Q: How does a nanobody grip a mostly helical surface where aromatic and aliphatic side chains lie beside polar and charged ones? That is the problem posed by this site on a bacterial type IV restriction endonuclease Mrr domain-containing protein.

The target is: MGYSSFTLEKVKKQFNLYEENITLFDNINTQPVSAWLDNFLGIGIPLALSSGTEKAKSEFIIAPILFELNQRNIDHFMIYSGKNFDVDFEQGLNGECDFMLSKGKMTRTIESPIVALIEAKDHDIDKYLGQCVAQMVAAQLFNAQEGLTIDTIFGCVTTGETWQFLKLIEKNLLIDKNRYYINNIALLFGVLQKILDIYL

The starting nanobody is: QVQLVETGGGLVQPGGSLKLSCAASGSSISRLAMGWYRQAPGKQRELVATMFGFVSLISEDSVKGRFTISRDNAKNTVYLQMNSLKPEDTAVYYCNAATPLPDGEEYWGQGTQVTVSS

Backbone model:
Amino acid sequence: MGYSSFTLEKVKKQFNLYEENITLFDNINTQPVSAWLDNFLGIGIPLALSSGTEKAKSEFIIAPILFELNQRNIDHFMIYSGKNFDVDFEQGLNGECDFMLSKGKMTRTIESPIVALIEAKDHDIDKYLGQCVAQMVAAQLFNAQEGLTIDTIFGCVTTGETWQFLKLIEKNLLIDKNRYYINNIALLFGVLQKILDIYL
Amino acid sequence: QVQLVETGGGLVQPGGSLKLSCAASGSSISRLAMGWYRQAPGKQRELVATMFGFVSLISEDSVKGRFTISRDNAKNTVYLQMNSLKPEDTAVYYCNAATPLPDGEEYWGQGTQVTVSS
Repeated sequence: MGYSSFTLEKVKKQFNLYEENITLFDNINTQPVSAWLDNFLGIGIPLALSSGTEKAKSEFIIAPILFELNQRNIDHFMIYSGKNFDVDFEQGLNGECDFMLSKGKMTRTIESPIVALIEAKDHDIDKYLGQCVAQMVAAQLFNAQEGLTIDTIFGCVTTGETWQFLKLIEKNLLIDKNRYYINNIALLFGVLQKILDIYL
Repeated sequence: QVQLVETGGGLVQPGGSLKLSCAASGSSISRLAMGWYRQAPGKQRELVATMFGFVSLISEDSVKGRFTISRDNAKNTVYLQMNSLKPEDTAVYYCNAATPLPDGEEYWGQGTQVTVSS
């Protein structure tokens, strides 16, 4: 049992979620990337795609994007990478999360509020929506256990090339009608910054 | 103002090893994208390795597995470990630091010569 055991159907039934497909983001301000990131991705993207593994995509595409995003919002968010996030073993809300963003300063322990979960996959985004949603539900529960009223959680399943965003607010699971792609990284950064701006 | 000083270059035989050091002052390397570039005679400067946070990249297959980038935050120093050196690795090696932001500053060291010959 654990996050990886959830299909979208299973997580919706178990947690009584109402799915809707909508446009999550409007009026996106594109965001330029640094010369460093542009240069890194020019090499990293071909390397990750030739190997095709989750690890290569995580290391050479997803992580550098998230770290430049964090630099733009320095001291406002913490990135947890490859951490176990065990919230409710009876409900199967346990296991490793690829990336979690928390609002707060650097600490060794996972601190509330958790605001976003990003799951790296080699392909077939739709197959992994359930796993991502389970992590989002866990984040919502974790924040509530800490006495916080933040119940809006964002999620993303990404291959590095394609980025599928989700939003969970109360029991409403909102899946973005649009996907975003690495070949328009300025638009992708605009979406990522728009998510973080909600919590600033 | 960030200042970068490279050391560790020199003459080495093929198959040998060198460890280049880049000591930074004026800012902590933990907040900077650090990199090594090289420029062989008659060629353009090219990226060899870079790192920011826990992400790093070695730029080319010809150096992959032979070169490693690392850092020591306590000494505010970044390193390039170069093993199994070949004559085609002969170049001036430059340390680079950049703030990974669109309008971020970029800094360069003076360079250190690496010569690989028998």

A: Every structure and binding outcome here is predicted, not measured. With each chain numbered sequentially, binder F52, V55 and L57 in CDR2 cover a hydrophobic patch that includes target W36, F40, F60 and F67. Binder A33 in CDR1 also meets target W36, while CDR3 reaches target P32, Q71 and R72.

Q: Is binding to the target preserved in the I58W variant?

A: Preserved and improved, by prediction, so this becomes the current lead. Binder I58 in CDR2 only grazes target L47, and tryptophan makes no lasting contact, suggesting an indirect effect. Binder R31 gains a salt bridge to target D75, and binder F52 gains target F40 and A63. Some contacts disappear, including binder T50's hydrogen bond to target W36.

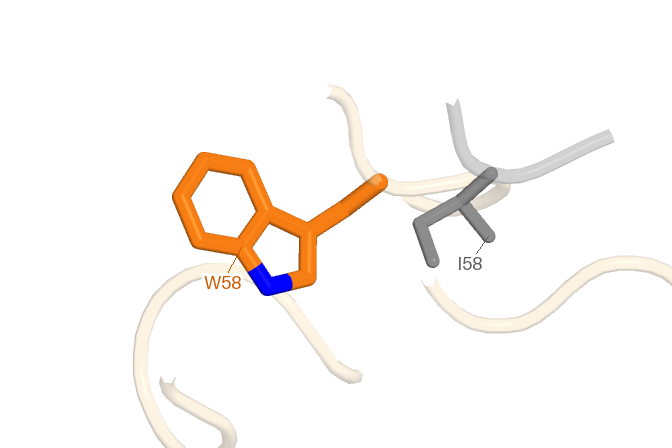
I58W, with the old side chain gray and the new orange; target residues, blue in close-ups, are too distant to appear. Throughout, dashed lines are the polar contacts of just the one model drawn; the description keeps to bonds found in a majority of the models.

Q: What does F52Y do to the interaction?

A: It loosens the predicted interaction greatly. Binder F52 sits among target W36, F40, A63, P64 and F67, and the variant has no reliable placement. Burying a hydroxyl in such nonpolar surroundings is probably costly.

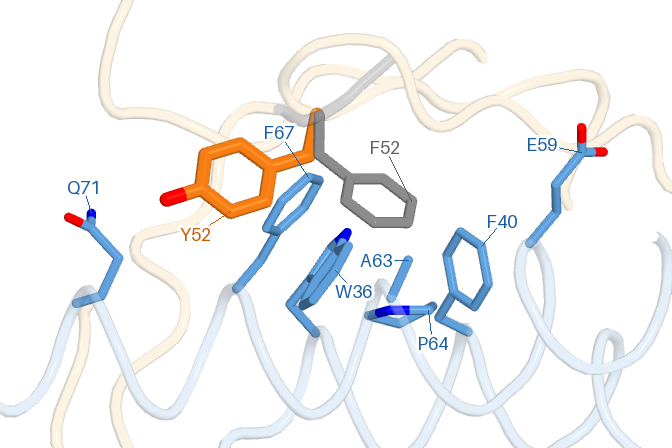
F52Y, with target W36, F40, A63, P64 and F67.

Q: Is the A33S variant a stronger binder?

A: No, it is predicted to be far weaker. The alanine methyl rests against target W36, whereas serine yields no convincing complex. A polar group may be a poor partner for that ring.

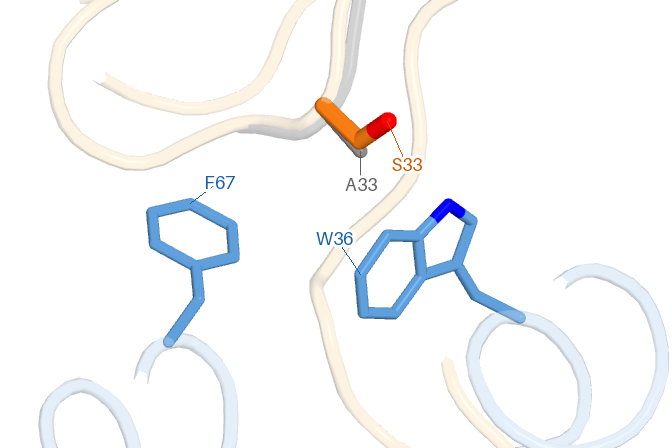
A33S laid onto the earlier design's pose, with target W36 and F67.

Q: Is binding preserved with F52W and V55N together?

A: No, predicted binding is sharply reduced. Binder F52 occupies the hydrophobic patch and V55 lies against target E59, but their replacements leave the docking uncertain. Tryptophan may be too bulky, though neither edit can be blamed separately.

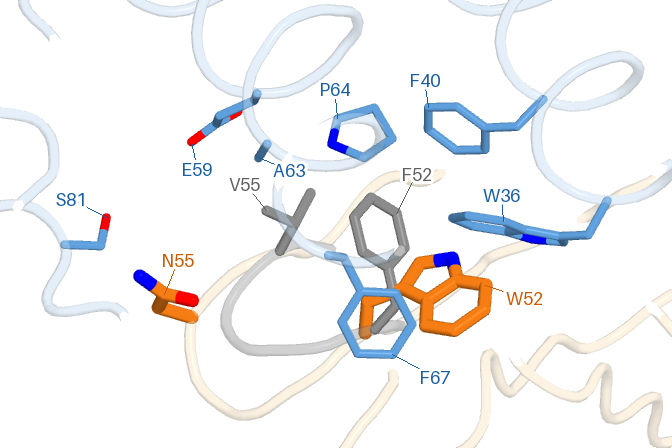
F52W and V55N laid onto the earlier design's pose, with target W36, F40, E59 and F67.

Q: Say what A33M does to the interaction.

A: It loosens it severely in the model, leaving no dependable pose. Methionine's long side chain probably cannot fit where alanine meets target W36.

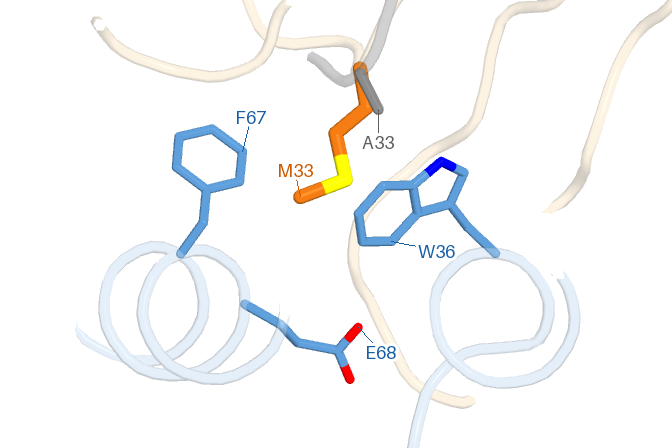
A33M, with target W36, F67 and E68.

Q: Does L57W make a stronger binder?

A: No, a much weaker one is expected. Binder L57 nestles against target F40 and F60, and the variant finds no clear binding mode. The large indole may crowd those rings.

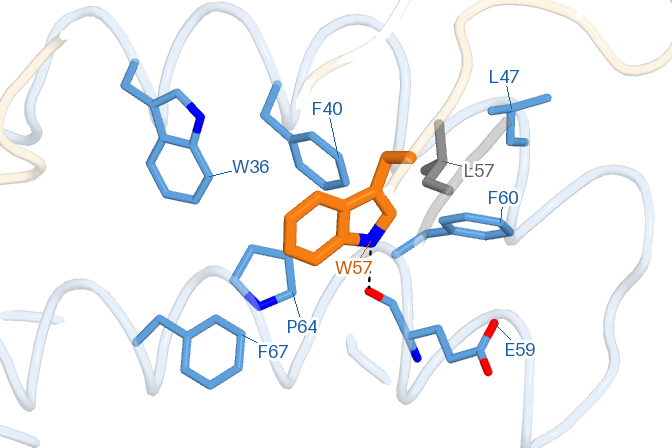
L57W, with target residues including F40, L47 and F60.

Q: Does binding hold with T50V and P102K?

A: No, computed binding falls steeply, and the complex is poorly defined. Binder T50 in CDR2 touches target F40, while binder P102 in CDR3 touches target P32 and R72. Lysine might repel that arginine, but either edit could be responsible.

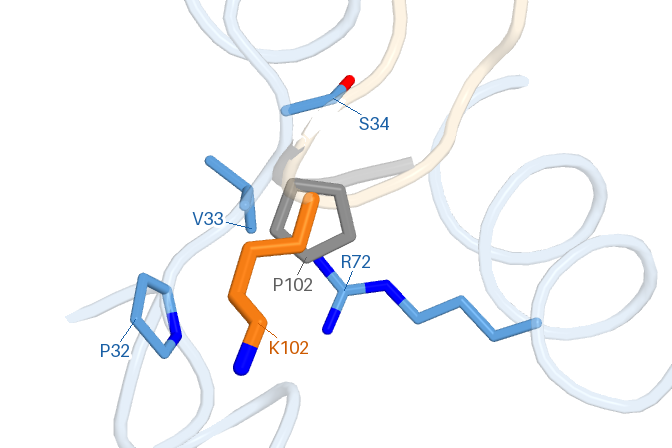
P102K, with target P32, V33, S34 and R72.

Q: How does A33L affect the interaction?

A: The predicted interaction is far looser, with no trustworthy placement. Leucine is nonpolar like alanine, so the likely trouble beside target W36 is its size.

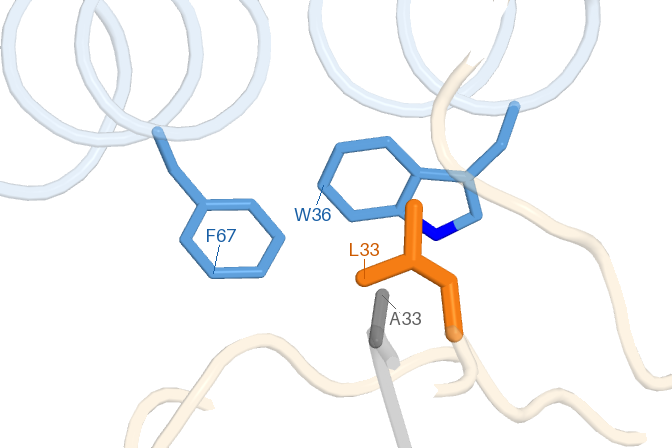
A33L, with target W36 and F67.

Q: Is the variant with A33N and P102E stronger?

A: No, it is modelled as much weaker. Alanine's contact with target W36 and proline's with target P32 and R72 give way to an uncertain arrangement. Glutamate could in principle pair with the arginine, but no benefit shows alongside a larger, polar residue at binder position 33.

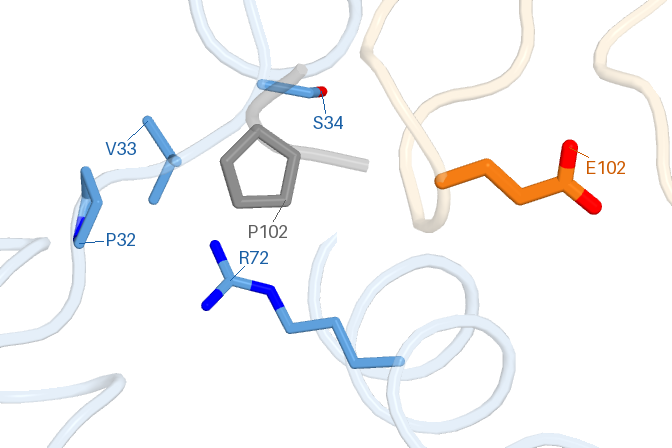
P102E laid onto the earlier design's pose, with target P32, V33, S34 and R72.

Q: Is binding preserved with F52Y and A98L?

A: No, it is predicted to drop heavily, without a credible pose. Binder A98 in CDR3 contacts target W36, as does binder F52. Since F52Y alone is so damaging, this says little about the leucine.

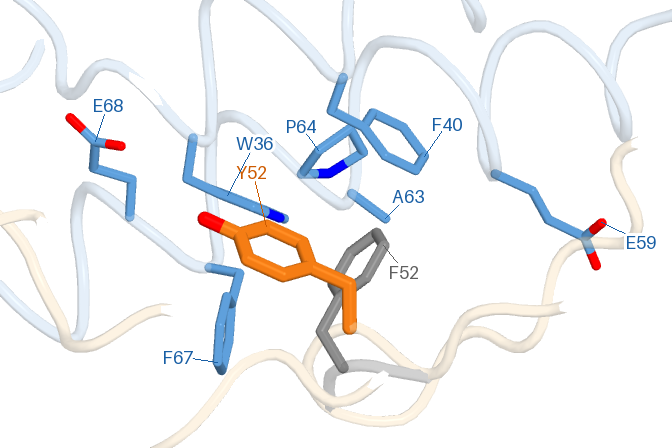
F52Y laid onto the earlier design's pose, with target W36, F40, P64 and F67.

Q: What does P100S do to the interaction?

A: It greatly loosens the modelled interaction. Binder P100 in CDR3 lies against target W36, F67, E68 and Q71, and the serine variant cannot be placed with confidence. Proline probably supplies both a packing surface and loop stiffness.

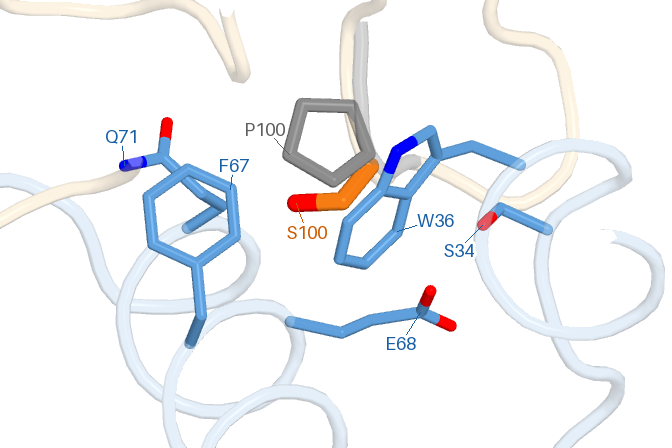
P100S, with target W36, F67, E68 and Q71.

Q: Is the L101M variant a stronger binder?

A: No, it is predicted to bind about as well. Binder L101 in CDR3 leans on target R72, while methionine brushes target S34, E68, Q71 and R72, perhaps an even trade. The current lead still carries only I58W.

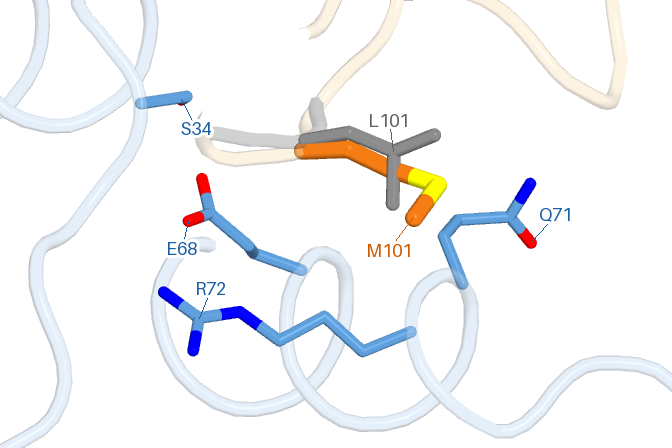
L101M, with target S34, E68, Q71 and R72.

Q: Is binding preserved in the L57I variant?

A: No, it is predicted to be much reduced. Leucine fits against target F40 and F60, but with isoleucine the nanobody's position is unresolved. The two side chains are the same size, so branching next to the backbone probably gives an unsuitable shape here.

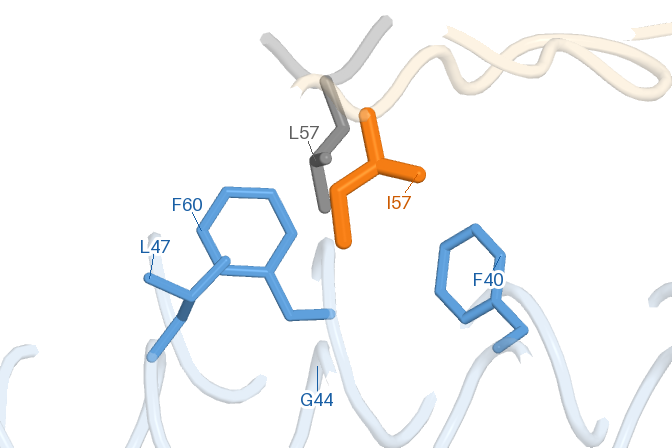
L57I, with target F40, G44, L47 and F60.

Q: Say what S30I and E106D do to the interaction.

A: They tighten the predicted interaction, and both edits join the current lead. Binder S30 in CDR1 skims target F67 and Q71, and isoleucine skims only F67. Neither acid at binder position 106 in CDR3 keeps a target contact. The contacts do not explain the gain or show which edit matters.

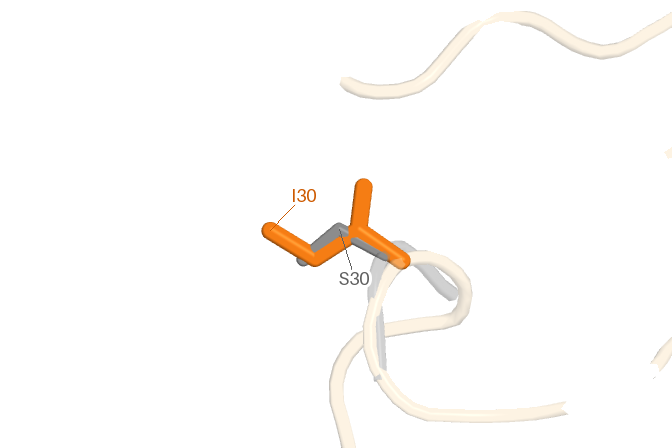
S30I, with no target residue near enough to draw.

Q: Do A33G and L101I make a stronger binder?

A: Yes, stronger by prediction, and both are kept. Glycine trades alanine's packing on target W36 for a light touch on W36 and F67, while isoleucine retains leucine's contacts in the current lead, target Q71 and R72. Binder V55 gains target F60, and binder L57 regains target I43. Removing the methyl may let CDR2 settle closer, but neither edit is isolated.

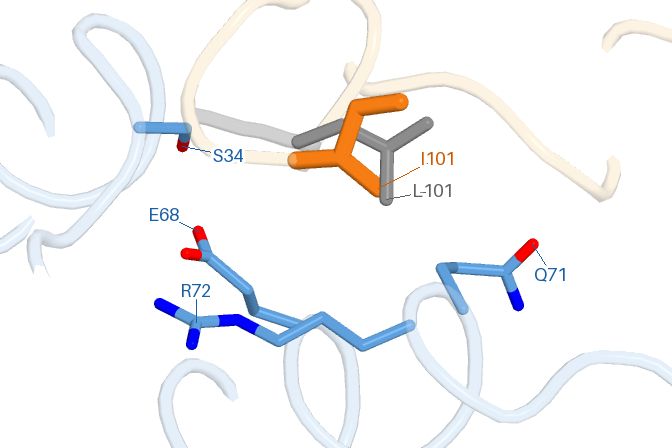
L101I, with target S34, E68, Q71 and R72.

Q: Is binding preserved with F52Y on this background?

A: No, it is computed to be far weaker. Tyrosine keeps phenylalanine's packing partners and adds a hydrogen bond to the backbone of target E59. That bond presumably fails to repay the cost of stripping water from the hydroxyl.

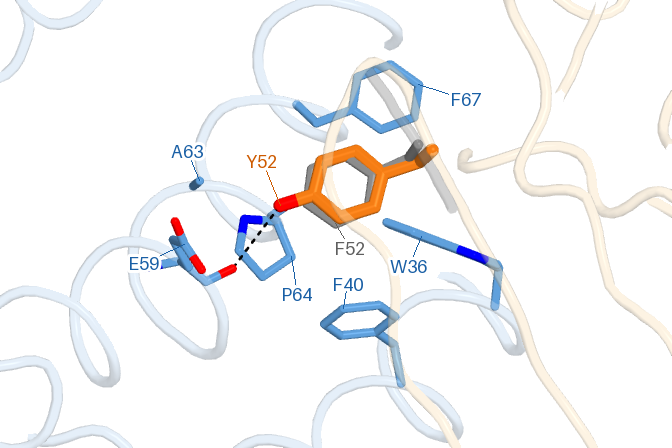
F52Y, with target W36, F40, E59, A63, P64 and F67.

Q: What do A98V and P102L do to the interaction?

A: They greatly loosen the predicted interaction, leaving no settled pose. Valine adds bulk where binder A98 meets target W36, and leucine removes the rigid ring beside target P32 and R72. Either could spoil the fit.

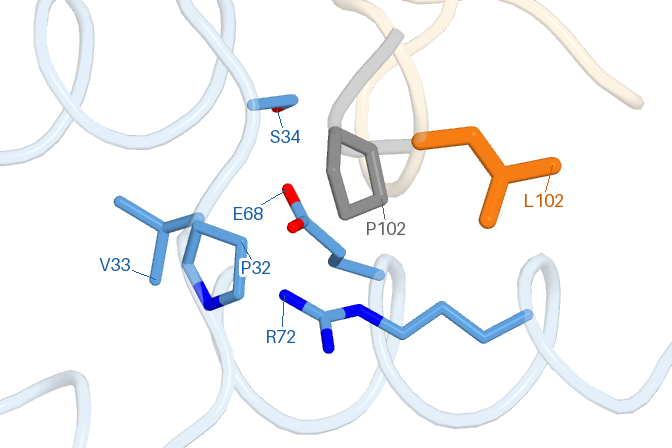
P102L laid onto the earlier design's pose, with target P32, S34, E68 and R72.

Q: Is the W58I variant a stronger binder?

A: Yes, it is predicted to be stronger, and the edit is kept. Tryptophan now just grazes target L47, and the restored isoleucine has no persistent contact, so contacts do not explain it. Because the opposite edit helps the starting design, the preference seems to depend on the surrounding sequence.

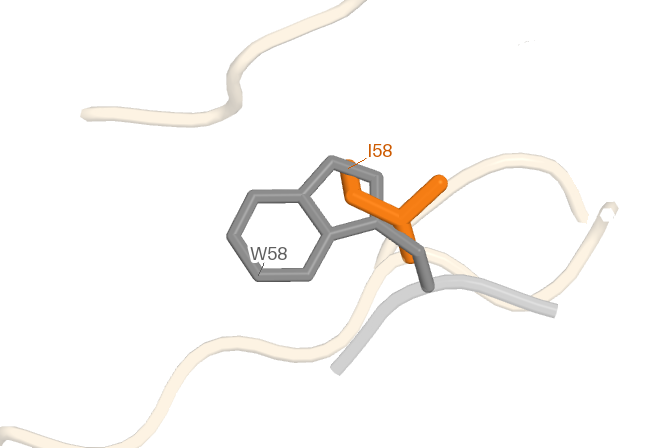
W58I, with no target residue near enough to draw.

Q: Which design is best overall?

A: The one carrying S30I, A33G, L101I and E106D. It is predicted to bind far better than the start, with moderate confidence in its interface.

Its sequence is: QVQLVETGGGLVQPGGSLKLSCAASGSSIIRLGMGWYRQAPGKQRELVATMFGFVSLISEDSVKGRFTISRDNAKNTVYLQMNSLKPEDTAVYYCNAATPIPDGEDYWGQGTQVTVSS

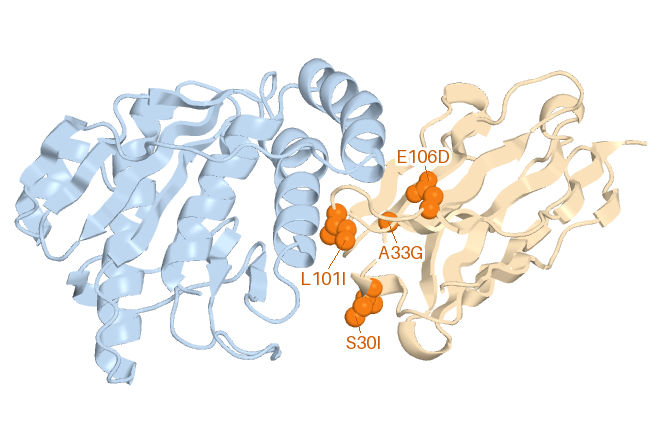
The final complex, with the target pale blue, the binder pale orange and side chains that differ from the start as orange spheres.

Q: What does this target want from a binder?

A: The predictions favor closely fitted nonpolar side chains. In CDR2, that means phenylalanine at 52 against target W36, F40 and F67, and leucine at 57 against target F40 and F60. In CDR3, they favor proline at 100, with an aliphatic residue or methionine at 101. Binder A98 and P102 seem worth keeping, though the evidence comes only from paired edits. Binder position 33, beside target W36, does best as alanine or glycine. The things to avoid are added bulk or polarity at 33, a hydroxyl at 52, and a larger or differently branched side chain at 57.